Client: The target is an endonuclease from Haloarculaceae, possibly just one domain: MTEVLDIRSLPRTRQERLQRSKSFGDVAEEIVAEVYGLEGLSLDPDWWDLRHPSRATKYQVKSTSTTVGNRYPGDGRFRVWEGQTRSLIASDAQATAWYAFVFLDETDGVLRITRMRPSTVNNLVQDRGGWNRSGHSMGKQHKIPWDEVF

The starting design is a 64-residue minibinder: DDQEQYERLKWSTKKTLRARGGKFTLEEYIAIIEEAAAKNGITSPAAFERVLKLAKRTAERDAQ

Where does it sit?

Consultant: Mainly on the target's L41–W48 loop and a helix bearing D26 and E29. From binder helix 1, E7 pairs with target K62, K10 pairs with target E29 and D49, and W11 rests against target W47 and M138. Helix 3 reaches both the loop and the acidic helix. All the structures and binding effects here come from computation, not experiment.

Client: With that design as the parent, is D2N/L54I a gain-of-affinity change?

Consultant: No, predicted affinity is about the same, so the parent stays. Position 2, in helix 1, only grazes target K22 either way. In helix 3, I54 lies against target L41, S42 and L43 as leucine did, suggesting that either hydrophobic shape fits.

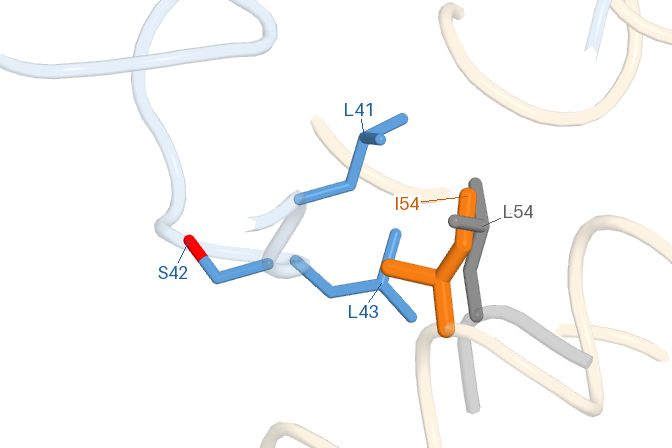
L54I beside target L41, S42 and L43, with the old side chain gray, the new one orange and target residues blue. Here and below, any dashes link polar atoms that lie close in one sampled model; some don't hold up in repeat predictions, and the text doesn't count them.

Client: What's the verdict on K14R?

Consultant: Neutral. Predicted binding is essentially unchanged, and lysine stays. In helix 1, K14 touches target L43 and hydrogen-bonds to the backbone of target D46 and W48. Arginine adds backbone bonds to target S42 and D44 and a salt bridge to target D49. The contacts don't explain why this brings no gain.

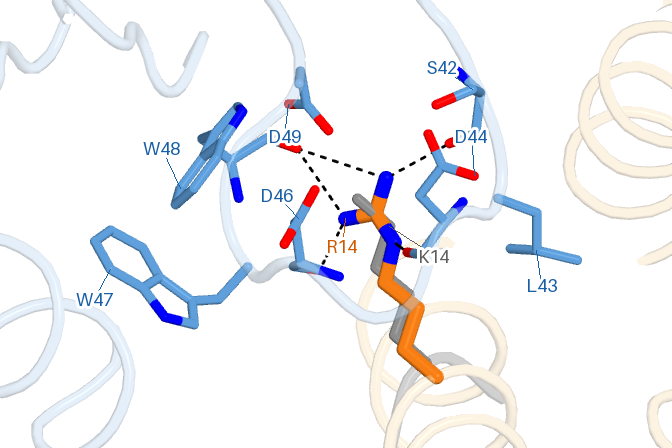
K14R among target S42, L43, D44, D46, W48 and D49.

Client: What's S12A/R57L likely to do to binding?

Consultant: Likely nothing, by the prediction, so neither mutation is kept. Position 12, in helix 1, has no lasting target contact in either form. In helix 3, R57 leans on target L41, which leucine only brushes. That packing seems dispensable here.

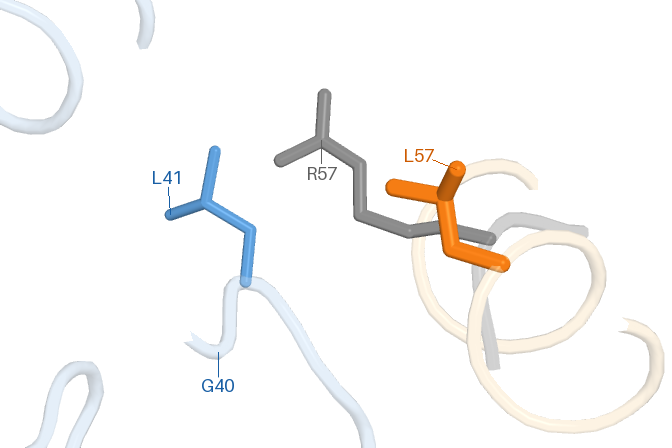
R57L near target G40 and L41.

Client: Judge the Q3E design: does binding to the target drop?

Consultant: No, predicted binding climbs, and this becomes the parent. Q3, early in helix 1, hardly reaches the target. Glutamate hydrogen-bonds to target S23 and the backbone of target G25, plausibly because a carboxylate is a strong acceptor for hydroxyl and backbone NH groups. Binder R50 also gains bonds to target S23, while losing its salt bridge to target E29.

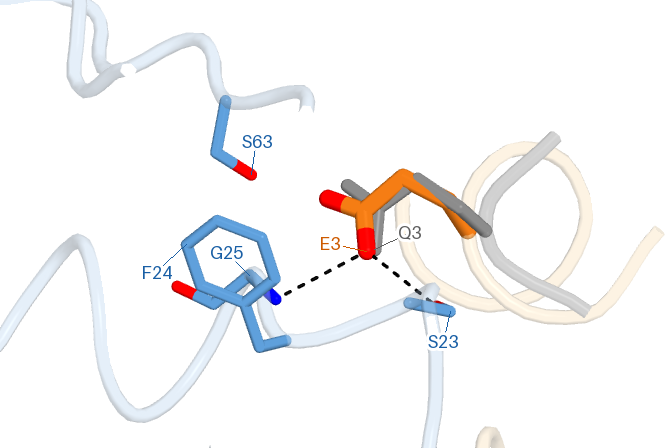
Q3E beside target S23, F24, G25 and S63.

Client: Is L17R/K53R a gain-of-affinity pair?

Consultant: Yes, computed affinity improves, making this the parent. In helix 1, binder R17 keeps leucine's packing against target L43 and P45, adding a hydrogen bond to that L43's backbone and a salt bridge to target D44. Arginine's long stem and charged tip seem suited to a loop both greasy and acidic. In helix 3, position 53 switches its salt bridge from target E30 to D26. Either mutation could be responsible.

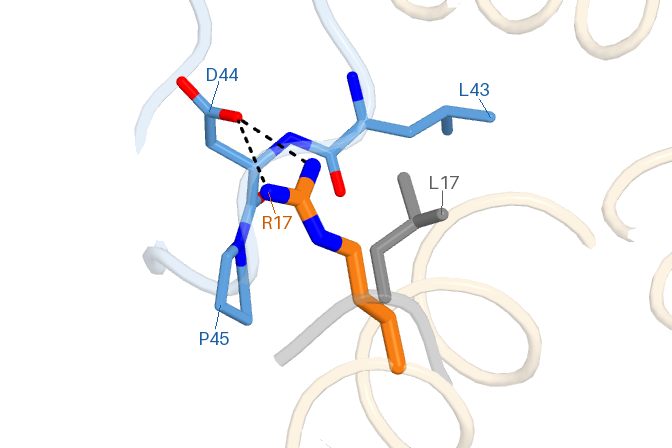
L17R beside target L43, D44 and P45.

Client: What's the verdict on E4W/R57F?

Consultant: Unfavourable, with far weaker predicted binding, so the parent stands. In helix 1, tryptophan still touches target W81 and H136, but loses E4's hydrogen bond to that histidine and its contact with target R79. F57 gives up arginine's bond to the backbone of target L41. Aromatic bulk may be a poor trade for polar contacts at either position.

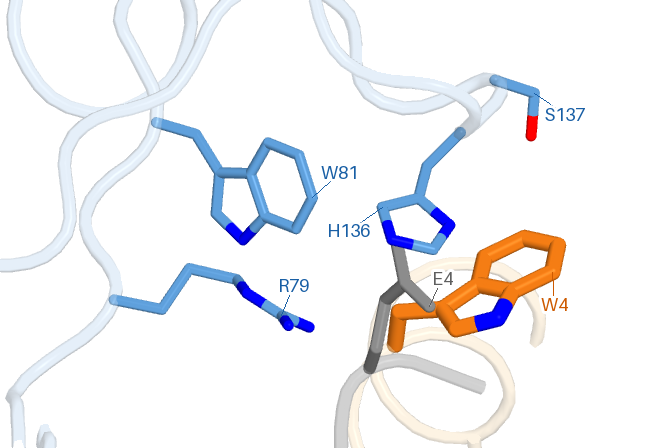
E4W among target R79, W81, H136 and S137.

Client: What's K14T/L54M likely to do to binding?

Consultant: It's expected to diminish it greatly, and is set aside. T14 still touches the target loop but loses lysine's bonds to the backbone of target D46 and W48, probably for lack of reach. M54 stays on target L43, exchanging target L41 for S42. The two effects can't be separated.

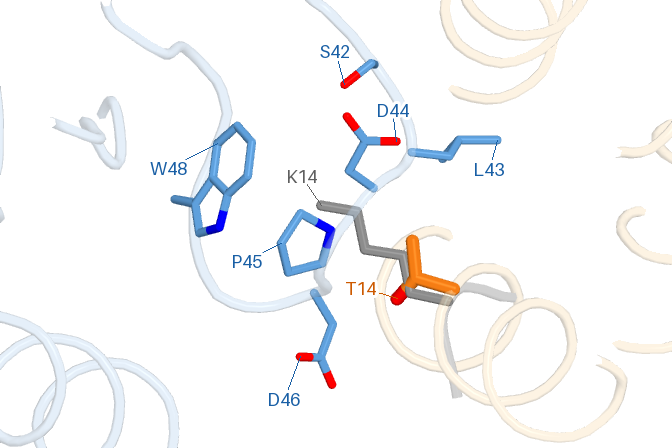
K14T beside target L43, D44, P45, D46 and W48.

Client: Judge R17A/R57E: does binding drop?

Consultant: Yes, predicted binding drops steeply, and the parent stays. Alanine cannot make binder R17's salt bridge to target D44, and E57 brings negative charge toward an acidic loop. With no reliable bound structure for this design, those explanations are inferred from the parent.

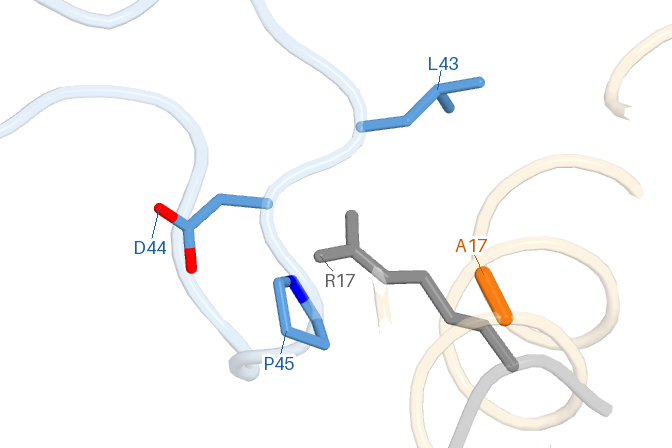
R17A with target L43, D44 and P45.

Client: Is T58V a gain-of-affinity substitution?

Consultant: No, it reduces modelled affinity, so threonine stays. In helix 3, T58 touches target S42 and hydrogen-bonds to the backbone of target L43. Valine is similar in size and touches that leucine, but has no hydroxyl. The missing bond is the likely cost.

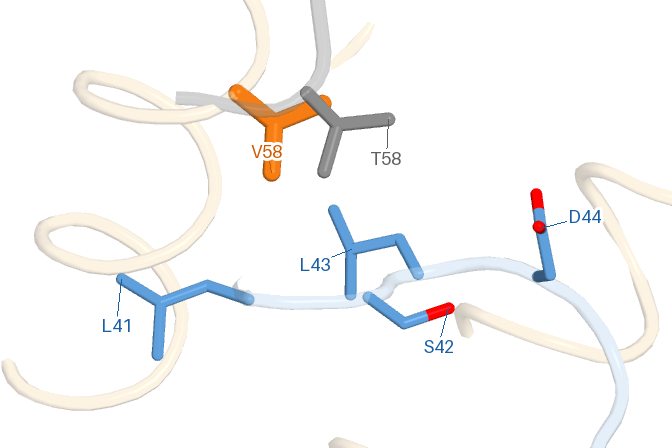
T58V beside target L41, S42, L43 and D44.

Client: What's the verdict on T16I/E28Q?

Consultant: Favourable: predicted binding improves, and this is the new parent. Neither position 16, in helix 1, nor 28, in helix 2, holds a target contact before or after, so their contacts don't explain it. Elsewhere, binder E3 regains bonds to target S23 and G25 that are absent in the previous parent, and adds one to target S63. The effect may be indirect.

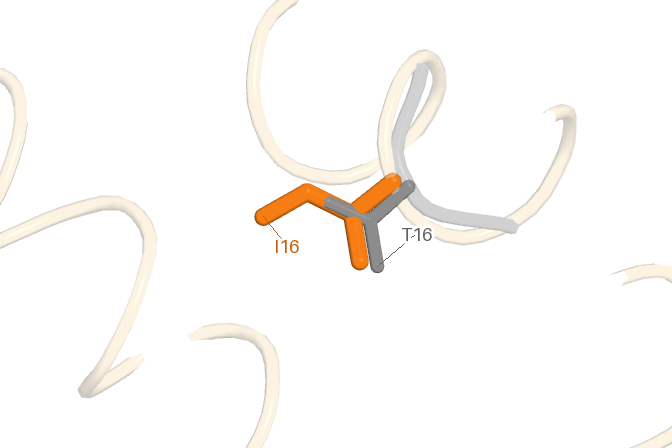
T16I, with the old binder laid onto the new pose and no target residue close enough to draw.

Client: What's Y6Q/R61N likely to do to binding?

Consultant: Likely diminish it sharply, according to the prediction, so the parent remains. In helix 1, Y6 lies across target G25, D26 and E29 and hydrogen-bonds to the last, whereas glutamine merely skims target S21 and K22. In helix 3, the shorter, neutral N61 loses arginine's salt bridge to target D44. Both losses could matter.

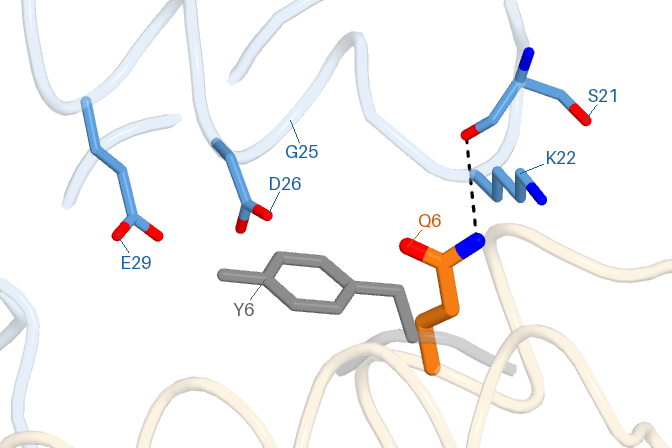
Y6Q with target S21, K22, G25, D26 and E29.

Client: Judge the Y29R design: does binding drop?

Consultant: Yes, computed binding falls a long way, and tyrosine stays. Y29 reaches from helix 2 to target L43, which binder V51 and L54 also touch. The arginine design can't be placed with confidence, but a charge probably sits badly in that hydrophobic cluster and might disturb the binder's own fold.

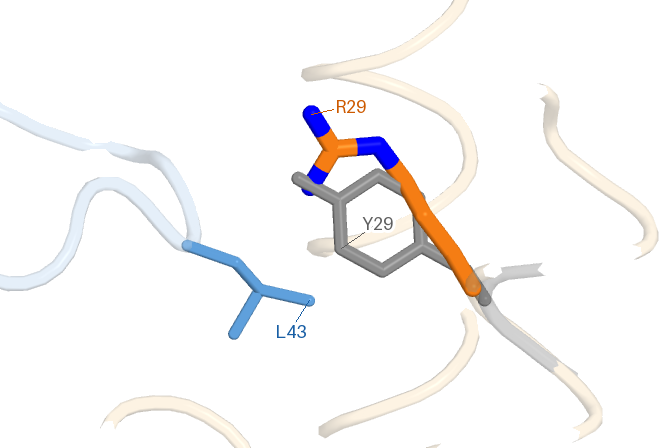
Y29R laid onto the parent's pose, beside target L43.

Client: Does T58N/R61D gain affinity?

Consultant: No, predicted affinity is much lower, so neither is kept. In the parent, T58 bonds to the backbone of target L43 and R61 pairs with target D44. Aspartate could turn that attraction into repulsion, and asparagine may miss threonine's bonding geometry. The new pose is too uncertain to confirm either.

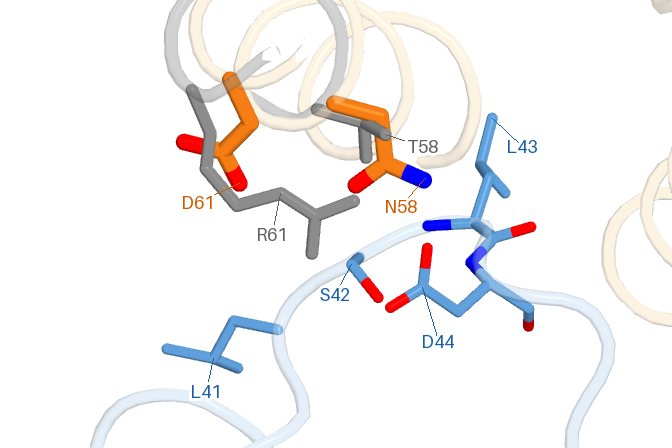
T58N/R61D laid onto the parent's pose, beside target L41, S42, L43 and D44.

Client: What's the verdict on K14T/R17V?

Consultant: Unfavourable, with much weaker modelled binding, and the parent holds. T14 stays on the loop, even bonding to the backbone of target L43. V17, however, loses steady contact, including arginine's backbone bond and its salt bridge to target D44. Short side chains seem to grip this loop poorly, though neither mutation is tested alone.

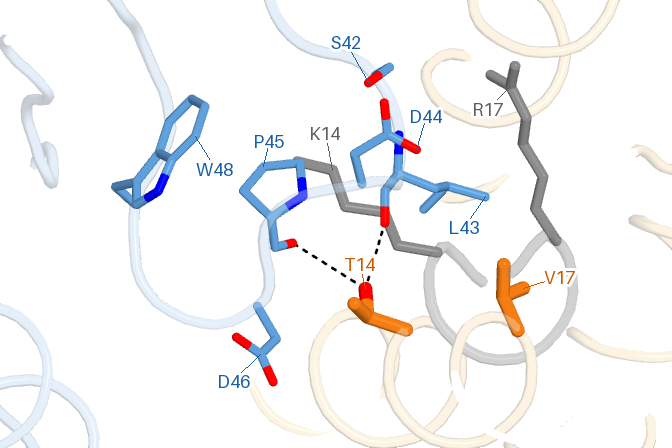
K14T/R17V beside target L43, D44, P45 and D46.

Client: What's D1R/R53E likely to do to binding?

Consultant: It's predicted to weaken it severely, so it isn't adopted. In the parent, D1 at the binder's tip pairs with target R79, and binder R53 pairs with target D26, despite lying near target R17. Reversing the charges would plausibly make both pairings repulsive, but there is no trustworthy pose to check.

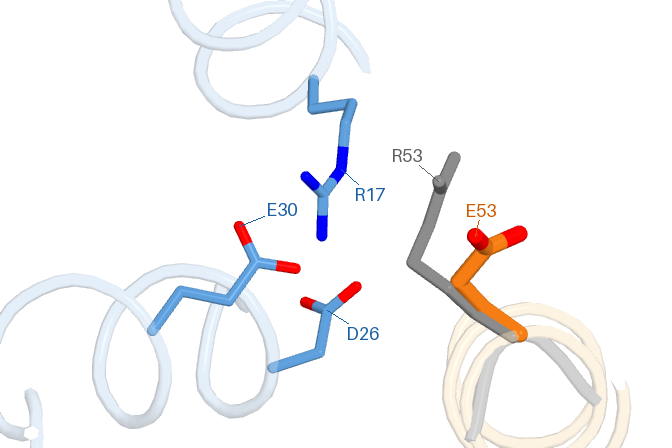
R53E laid onto the parent's pose, near target R17, D26 and E30.

Client: Judge R17E/R57H: does binding drop?

Consultant: Yes, predicted binding plunges, and the parent stays. Glutamate at binder position 17 would face target D44, replacing a salt bridge with like charges. Histidine may also alter R57's packing against target L41. Again this is inference, since the design's placement is uncertain.

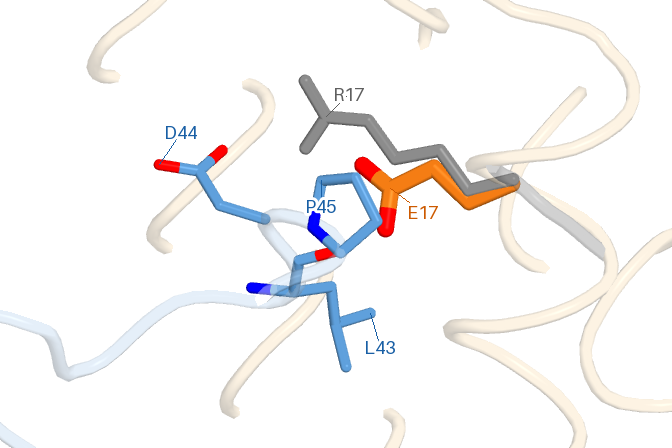
R17E laid onto the parent's pose, beside target L43, D44 and P45.

Client: Is R17L/K56R a gain-of-affinity change?

Consultant: No, it reduces predicted affinity and isn't kept. Leucine touches target L43, but loses arginine's bond to its backbone and the salt bridge to target D44. Position 56, in helix 3, makes no stable target contact either way, so position 17 is the likelier cause.

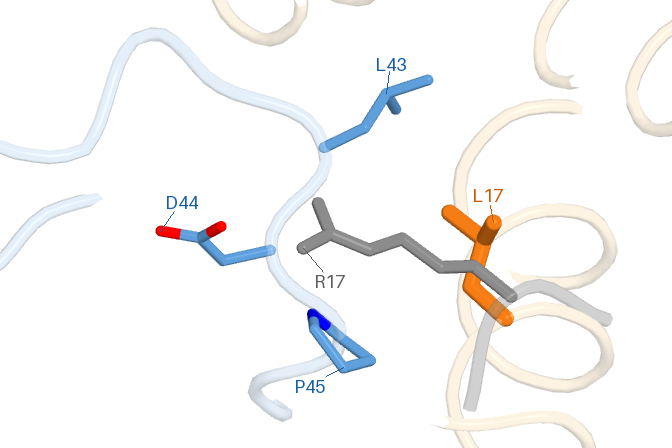
R17L beside target L43, D44 and P45.

Client: Which design is best overall?

Consultant: The one carrying Q3E/T16I/L17R/E28Q/K53R. It is predicted to bind far better than the start, with a confidently modelled interface. Its sequence is: DDEEQYERLKWSTKKIRRARGGKFTLEQYIAIIEEAAAKNGITSPAAFERVLRLAKRTAERDAQ

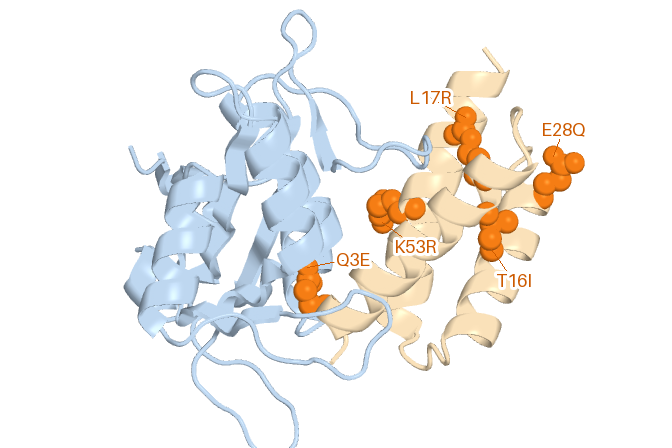
The whole final complex, with the target pale blue, the binder pale orange and side chains that differ from the start as orange spheres.

Client: So what does this target want from a binder?

Consultant: The predictions favor surrounding target L43 with hydrophobic side chains, here binder Y29, V51 and L54, with isoleucine tolerated at 54. Around that cluster they favor polar groups that reach the same loop: a hydroxyl at binder position 58, lysine or arginine at 14, and arginines at 17 and 61 facing target D44.

Along helix 1, they favor glutamate at 3 for target S23 and G25, glutamate at 4 for target H136, and tyrosine at 6 for target E29. In helix 3, binder R50 and R53 complement target D26. Binder E7, K10 and W11 also make contacts in both starting and final models, though no design tests them.

They disfavor a charge at binder position 29 and losing the hydroxyl at 58. Less certainly, because the evidence comes from paired mutations, they also argue against short side chains at 14 and 17, and against acids at 17, 53 or 61, where the target presents acids of its own.